The target is shikimate kinase from Eubacteriales.

Target sequence: MRIIICGLNGAGKSTLGKALAEQLHYEFRDIEDYYFPKTDDKYEYSVLRTEEEVAALLLKDLEENENVVLASVRGNYSKQIEKLFDLAVCIDIPKEIRMARVRKRSNDKFGNRMLPGGDLYESEERFFKMVAARSDDHAKRWLTELSCPVISIDGTAEVATNVEIILKRIDC

Starting minibinder: MIENLSKDDKEQLRVLMDKFEEAKAQGKKFTKLILDPESKQVTLKADDGEEVTFNIDPLLVRDFFRYLFFDD

Here is the predicted structure of the unmutated complex.
Amino acid sequence: MRIIICGLNGAGKSTLGKALAEQLHYEFRDIEDYYFPKTDDKYEYSVLRTEEEVAALLLKDLEENENVVLASVRGNYSKQIEKLFDLAVCIDIPKEIRMARVRKRSNDKFGNRMLPGGDLYESEERFFKMVAARSDDHAKRWLTELSCPVISIDGTAEVATNVEIILKRIDC
Amino acid sequence: MIENLSKDDKEQLRVLMDKFEEAKAQGKKFTKLILDPESKQVTLKADDGEEVTFNIDPLLVRDFFRYLFFDD
């Protein structure tokens, strides 16, 4: 099966996706790794692939790997990719909680550089404002065109509880 | 466009997106962007090795894609 774990920034997609993939003995993929190949530079995210390149790499990887969990905000990179998903899992989470998680992740990555006087302060504050303005309803619109089942889970619940919910859906 | 971006931020993103549309019309394929905060430049790289450089805030470009397409 090919399973997409989707939701807004800070929803816990990678945490849930890794735990699910481990239980299923599936490969795990994070969309971030397609967009931003790892580099040894001054700051993270110095090389960015184009969406066209990401879609090509993702399609090839999904075609070659039948059993995969993908963590991504969305999955509508192409109609070919959309048709490969067997299940979509959407994480619902209160805005206040996901914003706290986004800020914590930035602090863990950048430390003092994202604090006032740091070289990343203004850019990270801009990023937080963009994420905070995001609407749950608008972010879920791409799901309406999927042919596979779509389930929703509570992003505030324990990861193990959510993994069990997904496993029960797979067994049905 | 995101309403909480400044007019300057929106204009920079528009210039970049227009370049992608122009290149597509010319049959060019850009595969990656090089984001350089020190020079405050973004370089588009084509599959044939061609490069085009813009004076666009590379952190704006990075964070726009972090916002739209990924980030847990």

Every structure and binding outcome here comes from computation rather than measurement.

## Mutant 1

Is changing the binder's Asp9 to Leu, Asp57 to Met and Phe65 to Ser bad news for binding? Yes, it is predicted to do far worse than the starting design, our reference until something beats it.

In the reference, both aspartates form salt bridges with target Arg126, and Phe65 rests against target Leu48. The mutant cannot be placed reliably, so blaming the lost charges and ring is an inference.

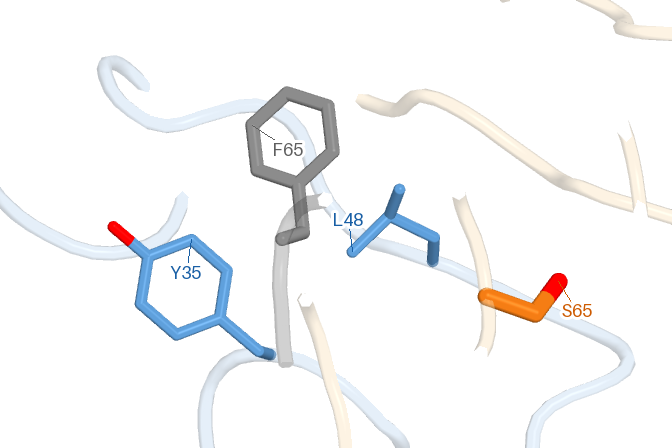
Phe65 to Ser is overlaid on the earlier pose, with the old side chain gray, the new one orange, and target Tyr35 and Leu48 blue. The close-ups each come from a single predicted structure, whose polar contacts are dashed; the discussion ignores those that don't recur across predictions.

## Mutant 2

Are Glu38 to Tyr, Leu60 to Thr and Asp72 to Asn together enhancing, neutral or detrimental? Detrimental to predicted affinity.

Tyr38 and Thr60 gain hydrogen bonds to target Lys42 and Arg126, respectively. But the binder's last residue lets go of target Gly12, Lys13, Ser14 and Arg105, and binder Asp9 and Asp57 lose their salt bridges. These losses probably outweigh the gains.

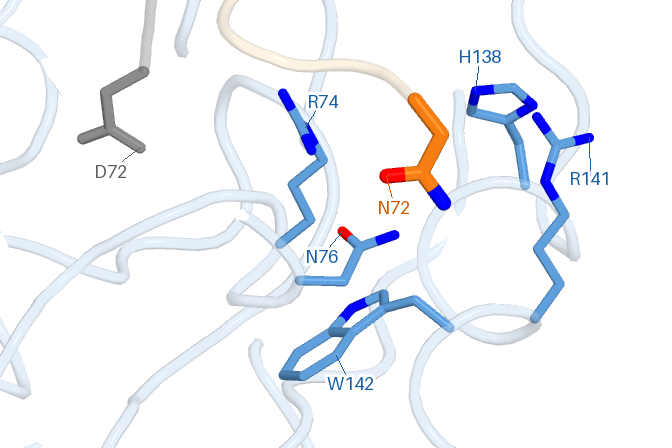
Asp72 to Asn is shown with target Arg74, His138 and Trp142, the old binder overlaid on the new pose.

## Mutant 3

How do Arg66 to Asp and Tyr67 to Lys change binding? They severely erode predicted binding.

Arg66 pairs with target Glu124, while Tyr67 nestles among target Phe127, Met130, Val131 and Arg134. No dependable pose emerges for the mutant, plausibly because each replacement brings like charges together and gives up packing.

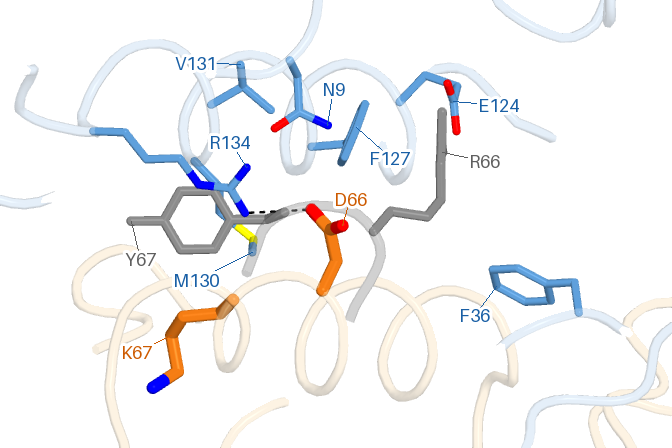
Arg66 to Asp and Tyr67 to Lys appear with target Glu124, Phe127 and Arg134.

## Mutant 4

Do Thr31 to Val and Phe69 to Tyr weaken the interaction? No, the modelled interaction is essentially unaffected, and the reference stays.

Binder position 31 sits in a strand and bonds to target Thr50 through its backbone, which valine does too. Tyr69 keeps the ring's contacts with target Tyr35 and Arg74, adding a hydrogen bond to target Glu51 without evident benefit.

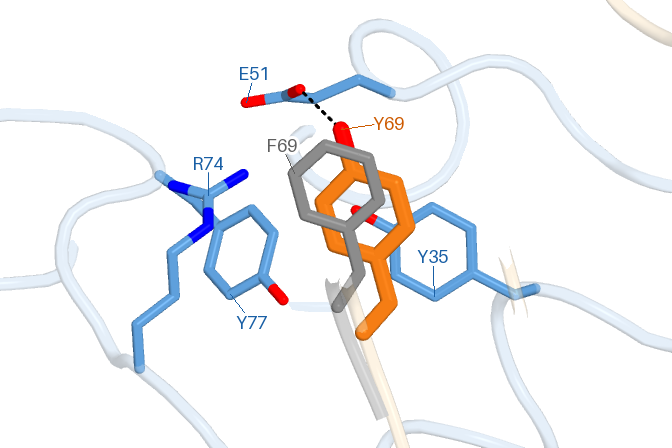
Phe69 to Tyr is drawn with target Tyr35, Glu51 and Arg74.

## Mutant 5

Are Asp36 to Leu and Phe64 to Leu bad news? Neither good nor bad for predicted binding, so neither is kept.

Before and after, binder position 36 has no lasting target contact, and position 64 only grazes target Met130.

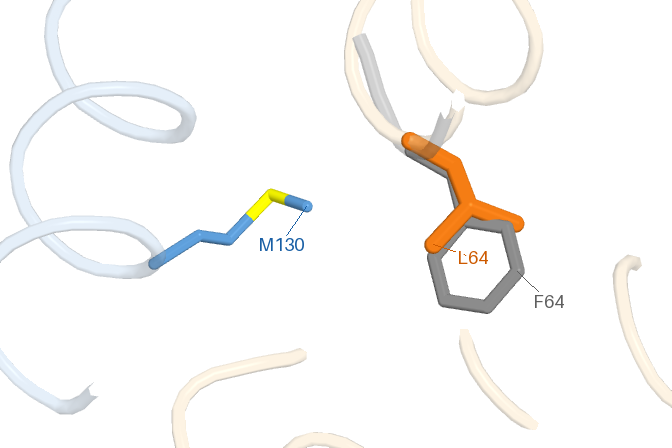
Phe64 to Leu appears with target Met130.

## Mutant 6

How would you classify Phe69 to Tyr with Phe70 to Gly: enhancing, neutral or detrimental? Enhancing for computed affinity, and this becomes the reference.

Phe70, in the binder's tail, lies against target Ile31, Glu32, Tyr35 and Phe36, whereas glycine makes only glancing contacts. That hardly explains a gain. Since Tyr69 already appeared in a neutral mutant, one guess is that glycine relieves strain in the tail.

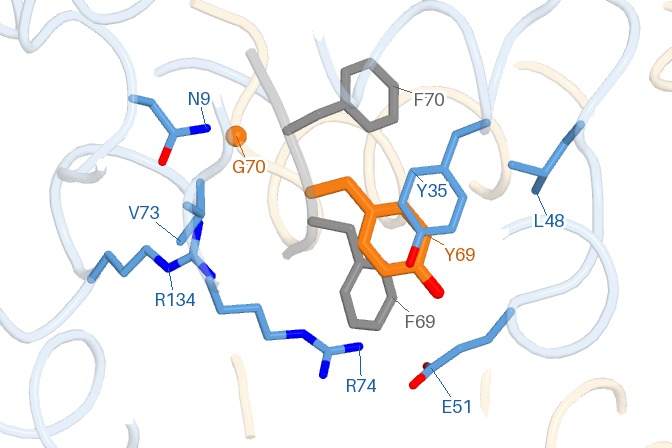
Phe69 to Tyr and Phe70 to Gly are shown with target Asn9, Tyr35 and Val73.

## Mutant 7

What do Asp57 to Glu, Phe64 to Ile and Tyr69 to Leu do to binding? They erode it in the prediction.

Ile64 settles against target Met130, and Leu69 against target Ile31, Glu32, Tyr35 and Phe36. However, the longer Glu57 loses the salt bridge to target Arg126, suggesting that geometry matters alongside charge.

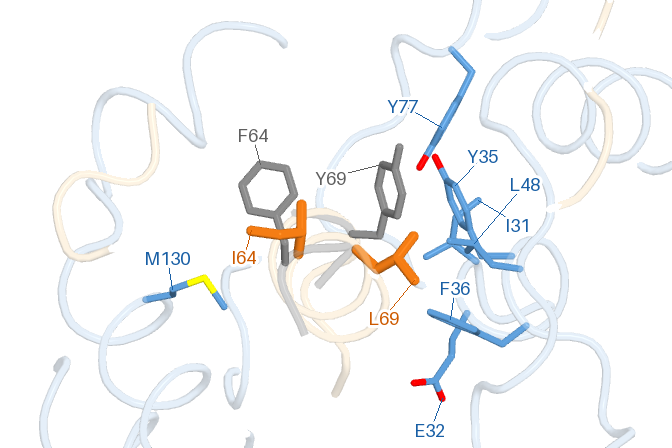
Tyr69 to Leu and Phe64 to Ile appear with target Tyr35, Phe36 and Met130.

## Mutant 8

Do Asn4 to Tyr and Phe65 to Asp weaken the interaction? Yes, the predicted interaction is far weaker.

Tyr4 trades a hydrogen bond to the backbone of target Lys129 for contact with target Ala133. Asp65 still meets target Leu48, but pressing a charge against that greasy side chain is probably costly.

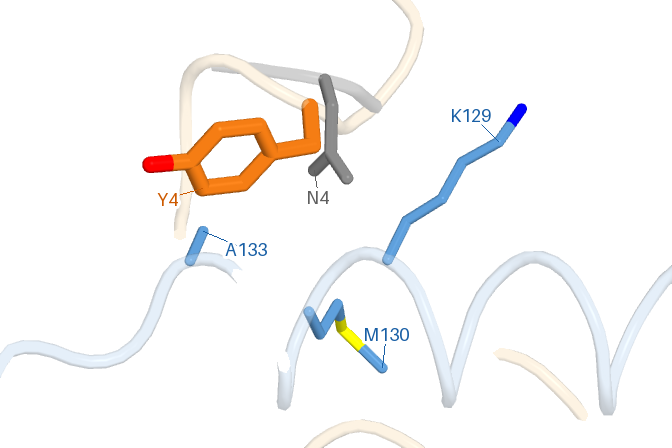
Asn4 to Tyr is drawn with target Lys129, Met130 and Ala133.

## Mutant 9

Might Ile2 to Pro, Thr31 to Val and Phe65 to Tyr be bad news? No, they are good news for predicted binding, and all three enter the reference.

Pro2 stays against target Met130, and Val31 keeps the strand pairing. Tyr65 retains target Leu48 and also reaches target Phe36. That broader aromatic contact may help, though no mutant isolates it.

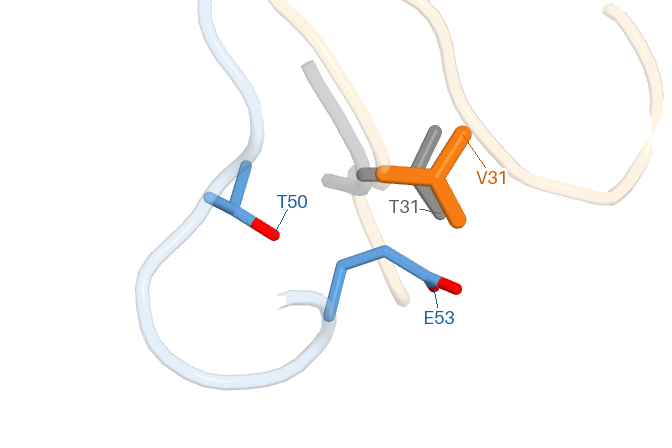
Thr31 to Val appears with target Thr50 and Glu53.

## Mutant 10

Is the effect of Asn4 to Thr and Phe64 to Tyr enhancing, neutral or detrimental? Enhancing for modelled affinity, and both are carried forward.

Thr4 keeps contact with target Lys129 but leaves target Met130, which Tyr64 only brushes, as Phe64 did. These contacts do not explain the improvement.

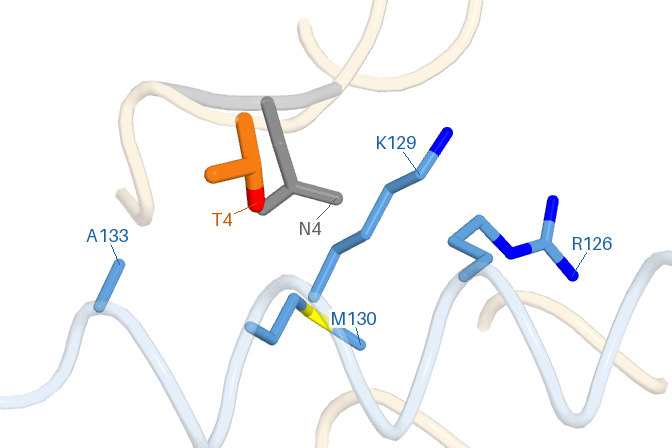
Asn4 to Thr is shown with target Lys129 and Met130.

## Mutant 11

How do Phe20 to Gly and Tyr69 to Asp change binding? They erode predicted binding.

Asp69 gains a salt bridge to target Arg74 and hydrogen bonds to target Tyr35 and Tyr77. Meanwhile, Gly20 loses contact with target Thr50 and may loosen the binder's first helix. Binder Asp72 also loses its salt bridge to target Arg105.

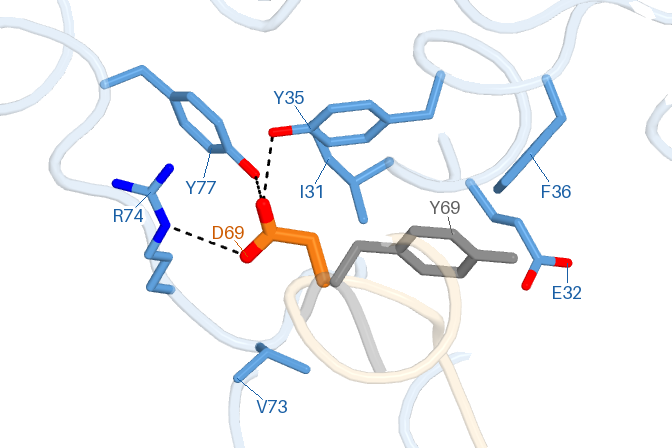
Tyr69 to Asp appears with target Tyr35, Arg74 and Tyr77.

## Mutant 12

Does pairing Val31 to Gln with Val61 to Trp weaken the interaction? Yes, the computed interaction weakens.

Gln31 preserves the backbone pairing with target Thr50, and Trp61, like valine, scarcely reaches target Leu48. The contacts offer no clear cause, though tryptophan might crowd the binder's own fold.

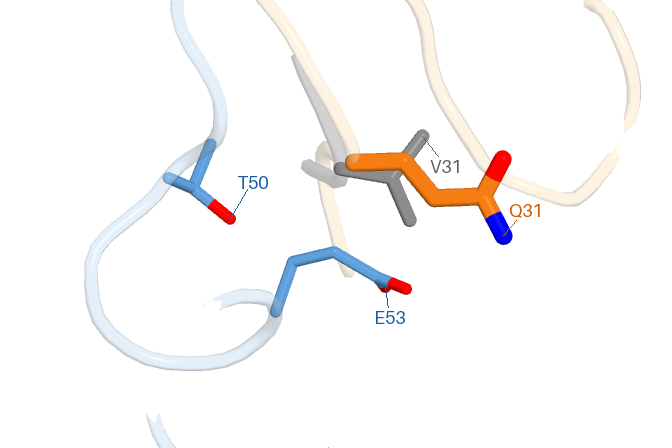
Val31 to Gln is drawn with target Thr50 and Glu53.

## Mutant 13

Are Lys32 to Leu and Asp72 to Ser bad news for binding? No, the prediction is about the same, and the reference stands.

Binder position 32 shifts from target Val47 to Arg49. Ser72 gives up aspartate's hydrogen bonds along target Gly10 to Thr15 and its salt bridge to target Arg105, but bonds to target Asp30. New contacts elsewhere may compensate.

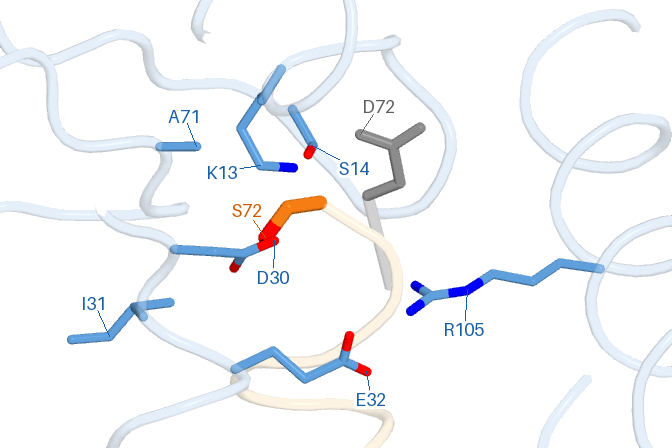
Asp72 to Ser appears with target Lys13, Asp30 and Arg105.

## Mutant 14

Would you call Glu38 to Gln, Leu60 to Ser and Gly70 to Asn enhancing, neutral or detrimental? Strongly detrimental to predicted affinity.

Gln38 gains contact with target Tyr43, and Asn70 bonds to target Asn9. Yet Ser60 largely loses leucine's contact with target Arg126, and binder Asp57 loses its salt bridge there. Disturbing that patch, or stiffening the tail, could be responsible.

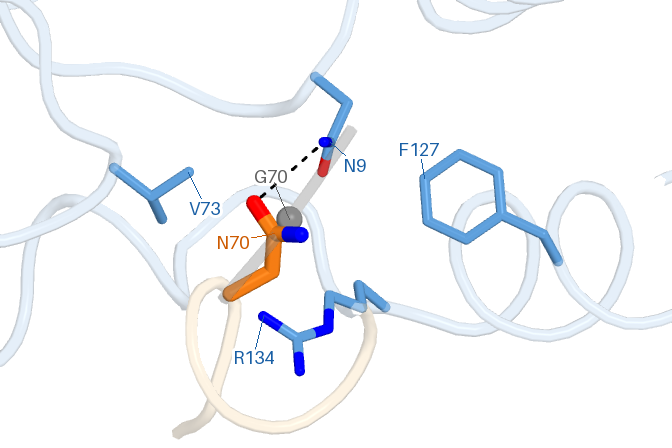
Gly70 to Asn is shown with target Asn9 and Val73, the old binder overlaid on the new pose.

## Mutant 15

How does binding respond to Leu5 to Val, Tyr67 to Gln and Asp72 to Pro? It is predicted to erode sharply.

Val5 no longer reaches target Arg126, Gln67 loses the ring's packing against target Val131 and Arg134, and Pro72 retains only a backbone bond to target Arg105. Since mutant 13 tolerates losing Asp72, the missing ring or proline's rigidity may matter more than the charge.

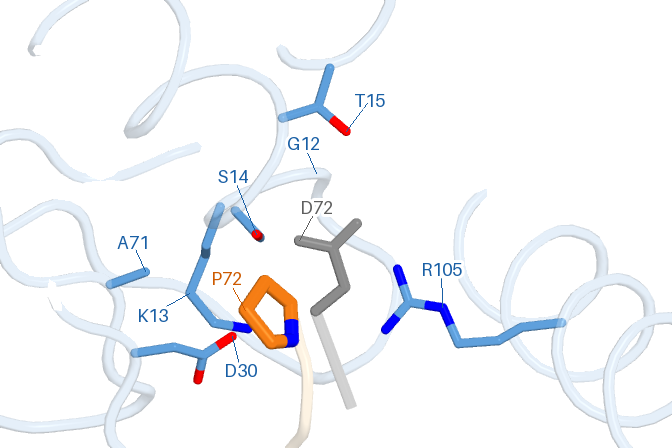
Asp72 to Pro appears with target Gly12, Lys13 and Arg105.

## Mutant 16

Do Arg66 to Lys and Asp72 to Ser weaken the interaction? Yes, it is expected to weaken.

Lys66 keeps the positive charge but loses the salt bridge to target Glu124 and contact with target Tyr45. Ser72 again bonds to target Asp30, and its earlier appearance in a neutral mutant makes lysine the likelier cause.

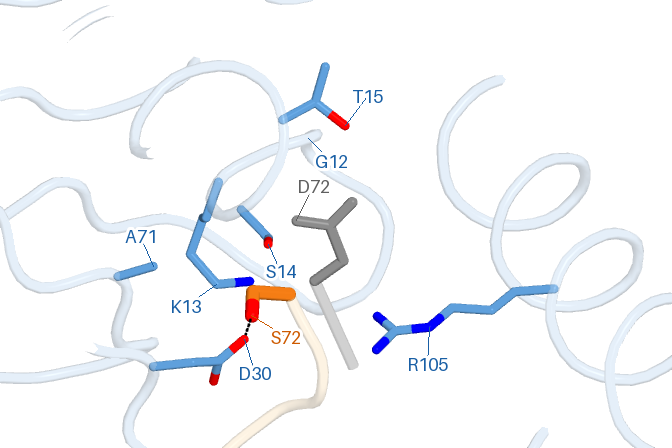
Asp72 to Ser is drawn with target Lys13, Ser14 and Asp30.

## Mutant 17

Are Leu60 to Phe and Leu68 to Phe bad news? Yes, very bad news for predicted binding.

Phe60 still leans on target Arg126, but Phe68 loses the backbone hydrogen bond to target Arg134. Binder Leu5 and Tyr67 also slip off target Arg126 and Phe127, respectively, suggesting that the larger rings disturb the fit of the binder's second helix.

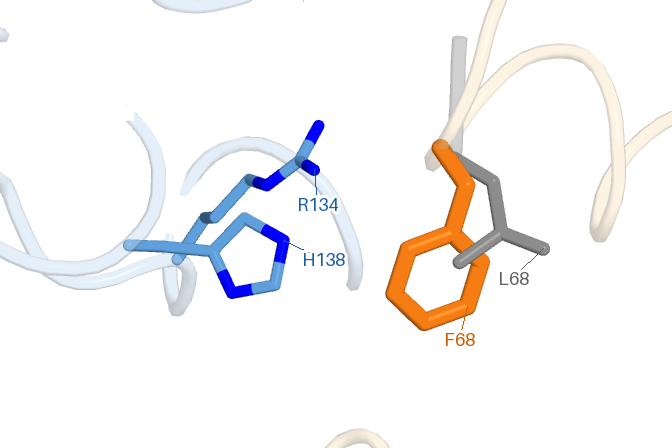
Leu68 to Phe appears with target Arg134 and His138.

## What this target wants

The best design is mutant 10, predicted to bind far better than the start. It carries Ile2 to Pro, Asn4 to Thr, Thr31 to Val, Phe64 to Tyr, Phe65 to Tyr, Phe69 to Tyr and Phe70 to Gly.

Final sequence: MPETLSKDDKEQLRVLMDKFEEAKAQGKKFVKLILDPESKQVTLKADDGEEVTFNIDPLLVRDYYRYLYGDD

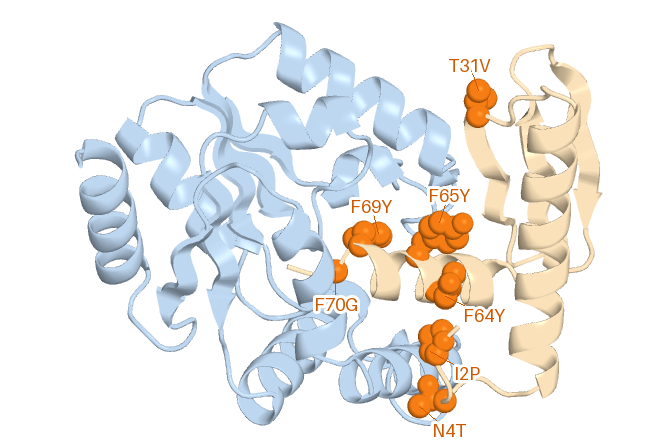
The final complex shows the target in pale blue and the binder in pale orange, with side chains changed from the start as orange spheres.

Because replacements come in groups, individual preferences are inferred. The predictions favor a binder strand whose positions 31, 33 and 35 pair with the backbone of target Thr50, Leu48 and Ser46. Around target Arg126, they favor binder aspartates at 9 and 57 for its charge and leucines at 5 and 60 for packing.

On the binder's second helix, they favor Arg66 facing target Glu124, and aromatic rings at 65 against target Phe36 and Leu48, at 67 against target Phe127 and Met130, and at 69 against target Tyr35. The binder's tail does best with flexible Gly70, while its richly bonded Asp72 can give way to serine in at least one setting.

The predictions argue against small polar or charged replacements for those rings, glycine at 20, extra bulk at 60, 61 or 68, and giving up the salt bridges to target Glu124 and Arg126.